The target is H0018, a protein of bacteriophage VT1-Sakai.

Target sequence: MANPNILNVTSIIGNSLTVAVGTSATQLASNAASSGKVFKINSILIANIDGTSAADVTVNIYSAAALGGTGLAIASTISVPADASLIVTDKTTSFYLLENQSIGAIAGTASDLVATISFEEIT

The binder is a nanobody of 119 residues, numbered sequentially along its chain, as is the target.

Starting sequence: QVQLVESGGGLVQAGGSLRLSCAASGITSDDYAYGWYRQAPGKERELVAGIFEKIGYTYYADSVKGRFTISRDNAKNTVYLQMNSLKPEDTAVYYCAARDFGDSYEKYWGQGTQVTVSS

Predicted complex (target, then binder):
Amino acid sequence: MANPNILNVTSIIGNSLTVAVGTSATQLASNAASSGKVFKINSILIANIDGTSAADVTVNIYSAAALGGTGLAIASTISVPADASLIVTDKTTSFYLLENQSIGAIAGTASDLVATISFEEIT
Amino acid sequence: QVQLVESGGGLVQAGGSLRLSCAASGITSDDYAYGWYRQAPGKERELVAGIFEKIGYTYYADSVKGRFTISRDNAKNTVYLQMNSLKPEDTAVYYCAARDFGDSYEKYWGQGTQVTVSS
């Protein structure tokens, strides 16, 4: 079994991370191969803290941990206006990150985008 | 409020088959995982099979792999356990369970249905 026995859960640990988004893929979460965990991704927020310029953001789910494999977008080249925030997912659209998957964010140009992700590690 | 009602238990000869049903009500989202547990006299309750369709998850205890199949009908909010090639060791009360991953992480139980496998 690649994923944990989610009916007999033994641990639920909350995590959050805030990180500047670069023009190379920036890791938001990584579920290692064979971790025995499922991550429930509760929210991803991208804030543009630049007061004058919009910036594009792409958020991908990757087919391997540590931004490995193939990234498929859950947000693709979305313009975040100056001083605005983009909600990529929230509690009502939460999804699950399985073993050997990861999430990354990419700014289209050098910019002041900040990503915040909230998730729970379920063992 | 979530409620689970099992049916389909009974007496069956070894080698036979039964299909258990678990009717679920009060389900508010697709973020529930469902399982079948069993408890034989004098033993601890054990997870036999589990399903969480949203993430493509299925689980089977080693003692039932290849013989039991869990499935779910979303339109009817019903979880099934198809039990084939039954053995006297499968004799137990079978319980349906559901765990809410969308909000509370609470686990809900049915009242159980008896399965008796005679040799």
């Amino acid at each position: 079994m690649a994923n944990p026995n989610i009916l007999n859960v033994t641990s639920i640990i909350g995590n959050s991370l805030t990180v500047a988004v670069g023009t190379s893929a920036t890791q938001l979460a990584s579920n290692a191969a064979s971790s025995g965990k499922v991550f429930k991704i509760n929210s991803i927020l991208i804030a543009n803290i630049d007061g004058t310029s919009a910036a594009d953001v792409t958020v991908n789910i990757y087919s391997a941990a540590a931004l490995g494999g193939t990234g498929l977008a859950i947000a693709s080249t979305i313009s975040v206006p100056a001083d605005a925030s983009l909600i990529v997912t929230d509690k009502t659209t939460s999804f699950y990150l399985l073993e050997n998957q990861s999430i990354g964010a990419i700014a289209g140009t050098a910019s002041d985008l900040v990503a915040t992700i909230s998730f729970e590690e379920i063992t | 409020q979530v409620q689970l009602v099992e049916s389909g238990g009974g007496l069956v000869q070894a080698g036979g088959s039964l299909r258990l049903s678990c009717a679920a009500s009060g389900i508010t989202s697709d973020d529930y995982a469902y399982g079948w547990y069993r408890q034989a006299p004098g033993k601890e309750r054990e997870l036999v099979a589990g399903i969480f369709e949203k993430i493509g998850y299925t689980y089977y205890a080693d003692s039932v792999k290849g013989r039991f199949t869990i499935s779910r009908d979303n339109a009817k909010n019903t979880v099934y356990l198809q039990m084939n090639s039954l053995k006297p060791e499968d004799t137990a009360v079978y319980y349906c369970a559901a765990r809410d991953f969308g909000d509370s992480y609470e686990k809900y139980w049915g009242q159980g249905t008896q399965v008796t496998v005679s040799s």

The site on the target combines an N-terminal loop, Asn3 to Val9, with loop residues Ser94 and Leu98 and strand residues Ile12, Val38, Lys40, Tyr96, Glu120 and Ile122. All structures are computed, and each mutation's effect is inferred from how a prediction model rates the interface, not from measurement. Mutations are in the binder, and each step is compared with the parent sequence, the best design so far.

## Step 1: Positions 31 and 105

With p.Asp31Met and p.Tyr105Lys, predicted binding is greatly reduced. In the parent sequence, Asp31 hydrogen-bonds to target Tyr96, while Tyr105 lies against target Ile12, Glu120 and Ile122 and hydrogen-bonds to Glu120. The variant has no reliable pose, and the two mutations cannot be judged separately.

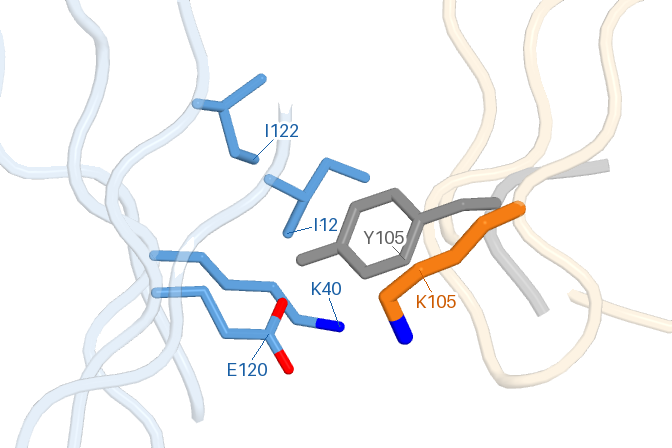
The p.Tyr105Lys mutation, with the old side chain in gray, the new in orange, and target Ile12, Lys40, Glu120 and Ile122 in blue. These views use one predicted model apiece and draw its polar contacts as dashes; the discussion ignores those that don't recur across predictions.

## Step 2: Position 101

The CDR3 mutation p.Phe101Ser is predicted to diminish binding sharply. Phe101 rests on target Ile6, Val9 and Ile122, and its backbone hydrogen-bonds to target Lys40. Small, polar serine probably cannot cover this hydrophobic patch, and the model no longer places the binder with confidence.

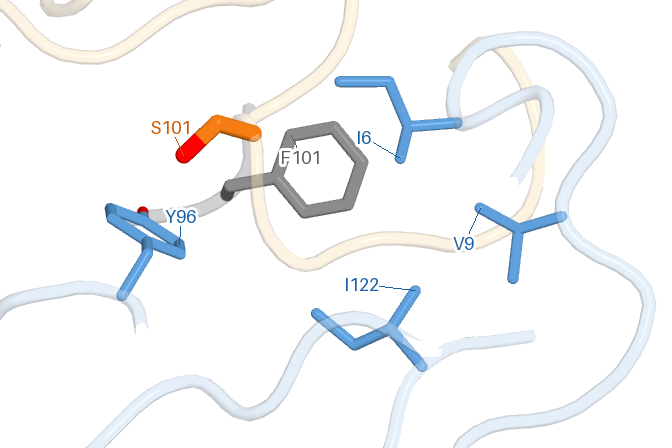
The p.Phe101Ser variant laid onto the parent's pose, with target Ile6, Val9, Tyr96 and Ile122.

## Step 3: Position 32

After p.Tyr32Trp in CDR1, the modelled interface improves. Neither ring touches the target consistently, so any benefit is presumably indirect. Elsewhere, binder Arg99 gains a hydrogen bond to the backbone of target Ile6, while binder Phe101 loses contact with target Val9. This variant becomes the parent sequence.

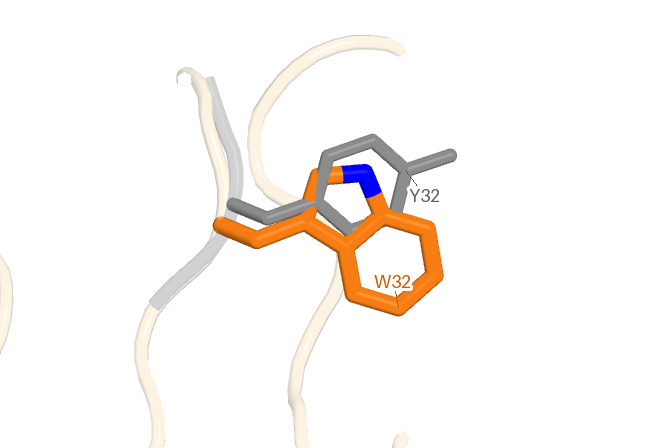
The p.Tyr32Trp mutation, with no target residue near enough to draw.

## Step 4: Positions 101 and 107

Together, p.Phe101Trp and p.Lys107Leu are predicted to boost binding. Phe101 lay against target Ile6 and Ile122; tryptophan also reaches Val9, Ile12 and Lys40, and hydrogen-bonds to the Ile6 backbone. Leu107 gives up lysine's hydrogen bond to the backbone of target Leu7 and only grazes that residue. The indole, with its broad face and NH donor, plausibly explains the gain, although this step does not isolate it. Both mutations are carried forward.

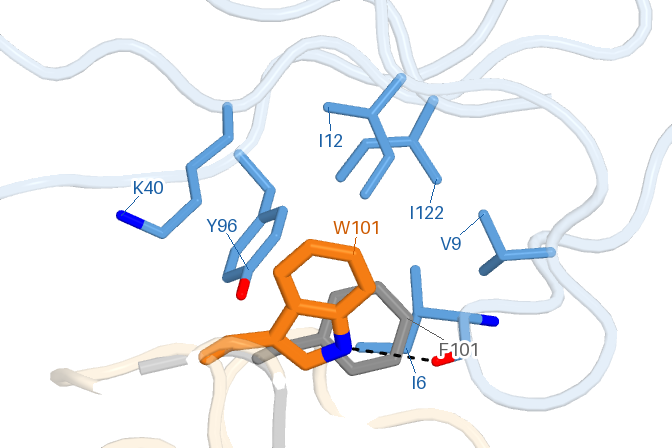
The p.Phe101Trp mutation among target Ile6, Val9, Ile12, Lys40, Tyr96 and Ile122.

## Step 5: Position 29

The p.Ser29Tyr variant is superior by the score. Neither side chain at this CDR1 position makes a lasting target contact, but the interface shifts. Binder Tyr57 now meets target Ile6, binder Arg99 meets target Leu7, and binder Trp101 exchanges target Val9 and Ile12 for Val38. These shifts do not clearly explain the gain. Tyr29 joins the parent sequence.

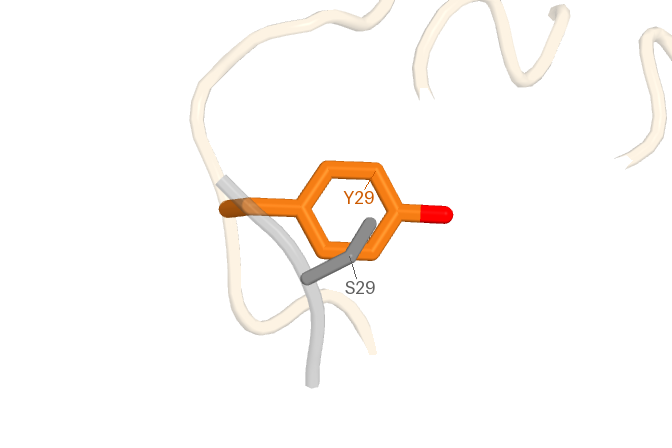
The p.Ser29Tyr mutation, too distant from the target for any of its residues to appear.

## Step 6: Position 52

With p.Phe52Trp in CDR2, the modelled interaction gets much weaker. Both rings contact target Ile6 and Tyr96, but binder Trp101 loses its packing against Ile6, and binder Tyr57 its hydrogen bond to target Asn3. The larger ring may disturb its neighbors, despite some new contacts from CDR3.

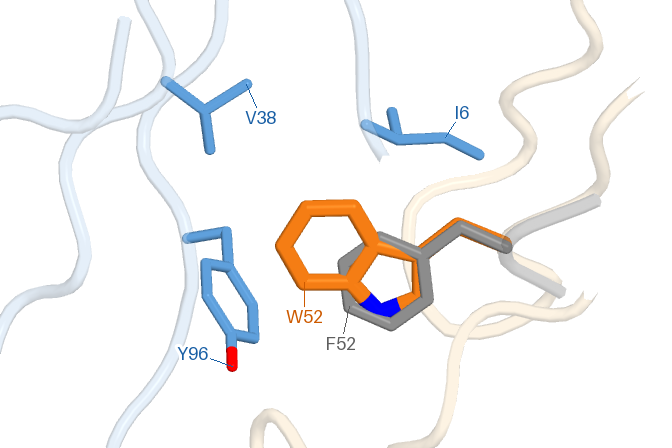
The p.Phe52Trp mutation beside target Ile6, Val38 and Tyr96.

## Step 7: Positions 52 and 57

Combining p.Phe52Pro with p.Tyr57Ile makes the modelled interface deteriorate severely. Two CDR2 rings disappear: Phe52 from target Ile6 and Tyr96, and Tyr57 from target Asn3, Pro4 and Ile6. Proline may also distort the backbone. No dependable pose emerges, and either mutation could be responsible.

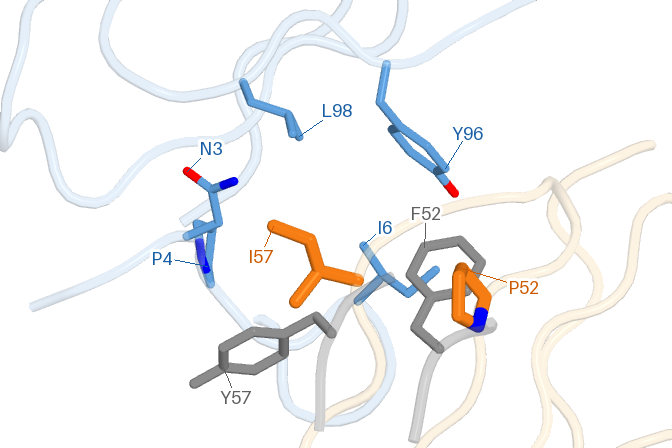
The p.Phe52Pro and p.Tyr57Ile mutations near target Asn3, Pro4, Ile6, Tyr96 and Leu98.

## Step 8: Positions 56 and 101

The variant carrying p.Gly56Asn and p.Trp101Leu is inferior by the score. Position 56 has no persistent target contact in either form. The parent's Trp101 spans target Ile6, Val38, Tyr96 and Ile122, whereas leucine packs only against Ile6 and cannot hydrogen-bond to its backbone. Lost coverage is a likely cause, though Asn56 may contribute.

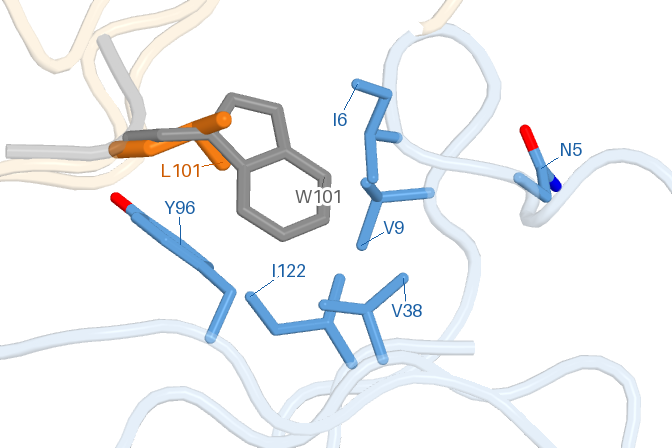
The p.Trp101Leu mutation with target Asn5, Ile6, Val9, Val38, Tyr96 and Ile122.

## Step 9: Positions 29 and 101

Pairing p.Tyr29Ser with p.Trp101Leu greatly reduces predicted binding. Leu101 again keeps only its contact with target Ile6 and its backbone hydrogen bond to target Lys40, while Ser29, like Tyr29, stays off the interface. The steeper fall than in step 8 is consistent with an indirect benefit from Tyr29, although the variants also differ at position 56.

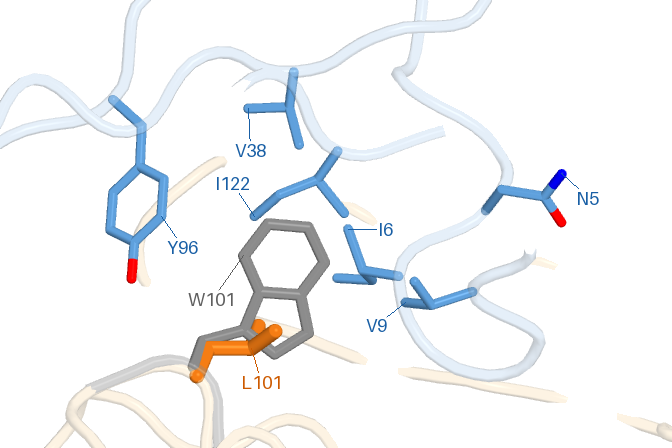
Target Asn5, Ile6, Val9, Val38, Tyr96 and Ile122 around p.Trp101Leu.

## Step 10: Position 52

The mutation p.Phe52Leu is far inferior by the score. Leucine still touches target Ile6 and Tyr96. Binder Asp31 trades its packing against Tyr96 for a salt bridge with target Lys40, and binder Gly102 loses its backbone hydrogen bond to that lysine. Since both larger and smaller hydrophobic residues fare poorly, this position seems to favor phenylalanine's particular shape.

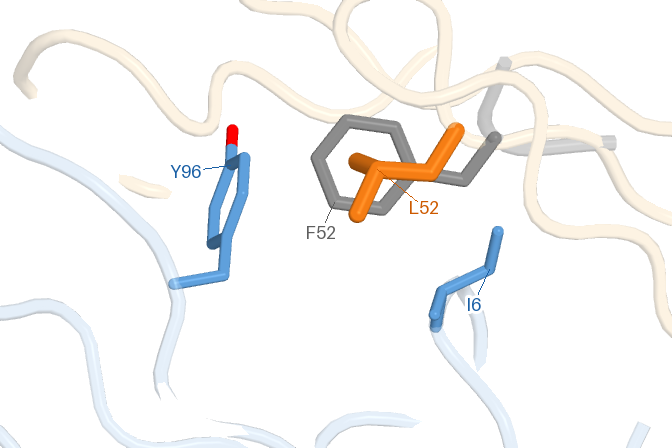
The p.Phe52Leu mutation next to target Ile6 and Tyr96.

## Step 11: Positions 33 and 54

The modelled interaction gets far weaker with p.Ala33Met and p.Lys54Tyr. Both positions keep their target partners: Ile6 and Leu7 for 33, and Tyr96 for 54. Binder Tyr57, however, exchanges its hydrogen bond to target Asn3 for bonds to the Pro4 and Asn5 backbone, and leaves Ile6. Added bulk at either position may alter how the target's loop is seated.

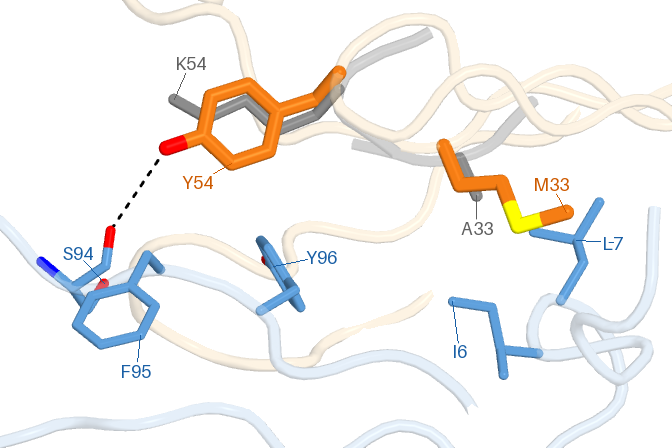
The p.Ala33Met and p.Lys54Tyr mutations with target Ile6, Leu7, Ser94, Phe95 and Tyr96.

## Step 12: Positions 35 and 99

Introducing p.Gly35Asp and p.Arg99Val is predicted to diminish binding considerably. Arg99 lay along target Leu7 and Val9 and hydrogen-bonded to the Leu7 backbone; valine merely brushes them. Asp35 sets a carboxylate against hydrophobic Leu7, which glycine scarcely reached, and binder Ala33 loses contact with target Ile6 and Leu7. Either the shortened side chain or the new charge could account for the decline.

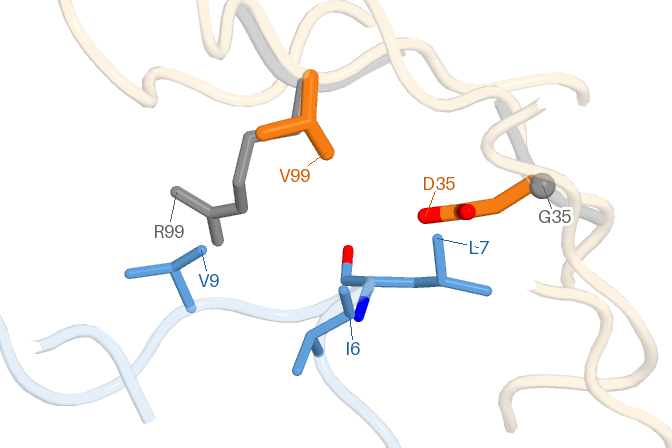
The p.Gly35Asp and p.Arg99Val mutations beside target Ile6, Leu7 and Val9.

## Step 13: Positions 33 and 102

With p.Ala33Val and p.Gly102Tyr, the modelled interface deteriorates markedly. The parent's Ala33 sits against target Ile6 and Leu7, and its Gly102 backbone hydrogen-bonds to target Lys40. Either position may lack room for a larger residue, but the variant's pose is too uncertain to tell.

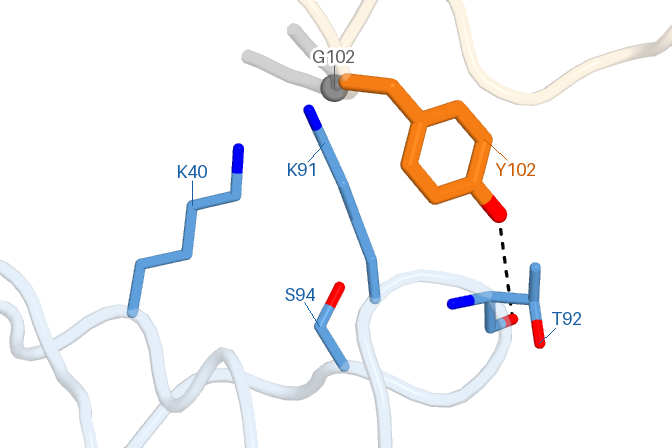
The p.Gly102Tyr mutation near target Lys40, Lys91, Thr92 and Ser94.

## Step 14: Position 55

Predicted binding falls steeply with p.Ile55Thr in CDR2. Isoleucine nestles against target Tyr96 and Leu98. Threonine is also branched, but smaller and polar, and the variant yields no trustworthy pose. Nonpolar surface appears important here.

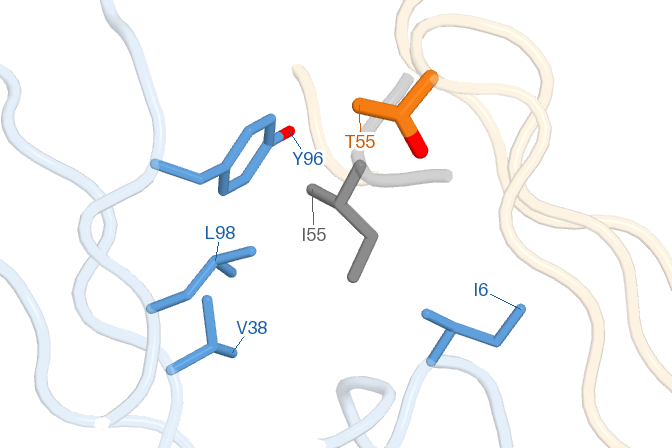
The p.Ile55Thr mutation with target Ile6, Val38, Tyr96 and Leu98.

## Step 15: Position 105

After p.Tyr105Arg in CDR3, the modelled interaction gets weaker. Arginine forms a salt bridge with target Glu120 and lies against target Lys40, but lacks tyrosine's contacts with target Ile12 and Ile122. Charge pairing apparently cannot replace a ring that both covers hydrophobic residues and donates a hydrogen bond, a reading compatible with the lysine variant of step 1.

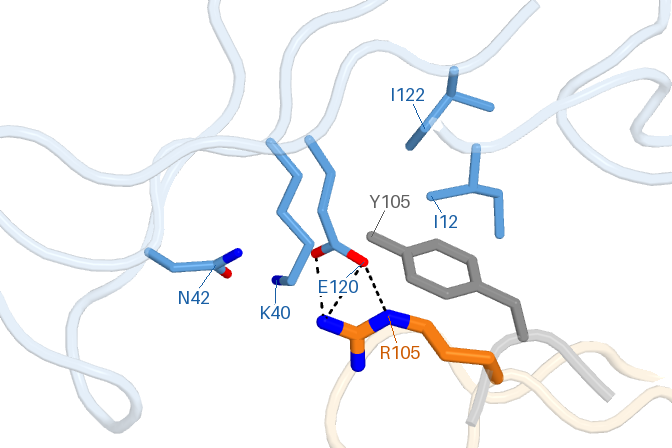
The p.Tyr105Arg mutation among target Ile12, Lys40, Asn42, Glu120 and Ile122.

## The resulting design

The best design is that of step 5, carrying p.Ser29Tyr, p.Tyr32Trp, p.Phe101Trp and p.Lys107Leu. Its predicted binding is greatly improved over the start, and its interface is modelled with confidence.

Final sequence: QVQLVESGGGLVQAGGSLRLSCAASGITYDDWAYGWYRQAPGKERELVAGIFEKIGYTYYADSVKGRFTISRDNAKNTVYLQMNSLKPEDTAVYYCAARDWGDSYELYWGQGTQVTVSS

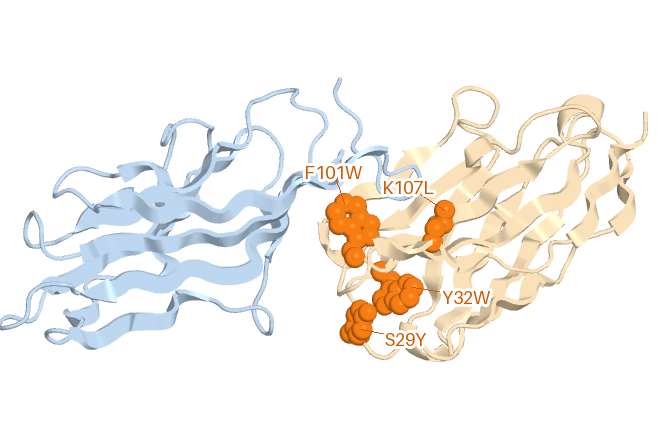
The final complex, with the target in pale blue, the binder in pale orange, and mutated side chains as orange spheres.

The predictions favor a binder that encloses the target's N-terminal loop and covers the adjacent hydrophobic surface. In CDR3, they favor a large aromatic at 101, preferably tryptophan, over target Ile6, Val38, Tyr96 and Ile122, and tyrosine at 105 for target Ile12, Ile122 and Glu120. In CDR2, they favor phenylalanine at 52 against target Ile6 and Tyr96, and nonpolar isoleucine at 55 against target Tyr96 and Leu98. Tyr29 and Trp32 in CDR1 appear to help indirectly.

Binder Asp31, Tyr57 and Arg99 supply hydrogen bonds, while Ala33, Gly35 and Gly102 keep the interface compact. These seem worth retaining, though each was changed only alongside another residue. The predictions disfavor shrinking position 101, resizing 52, making 55 polar, or exchanging the ring at 105 for a positive charge.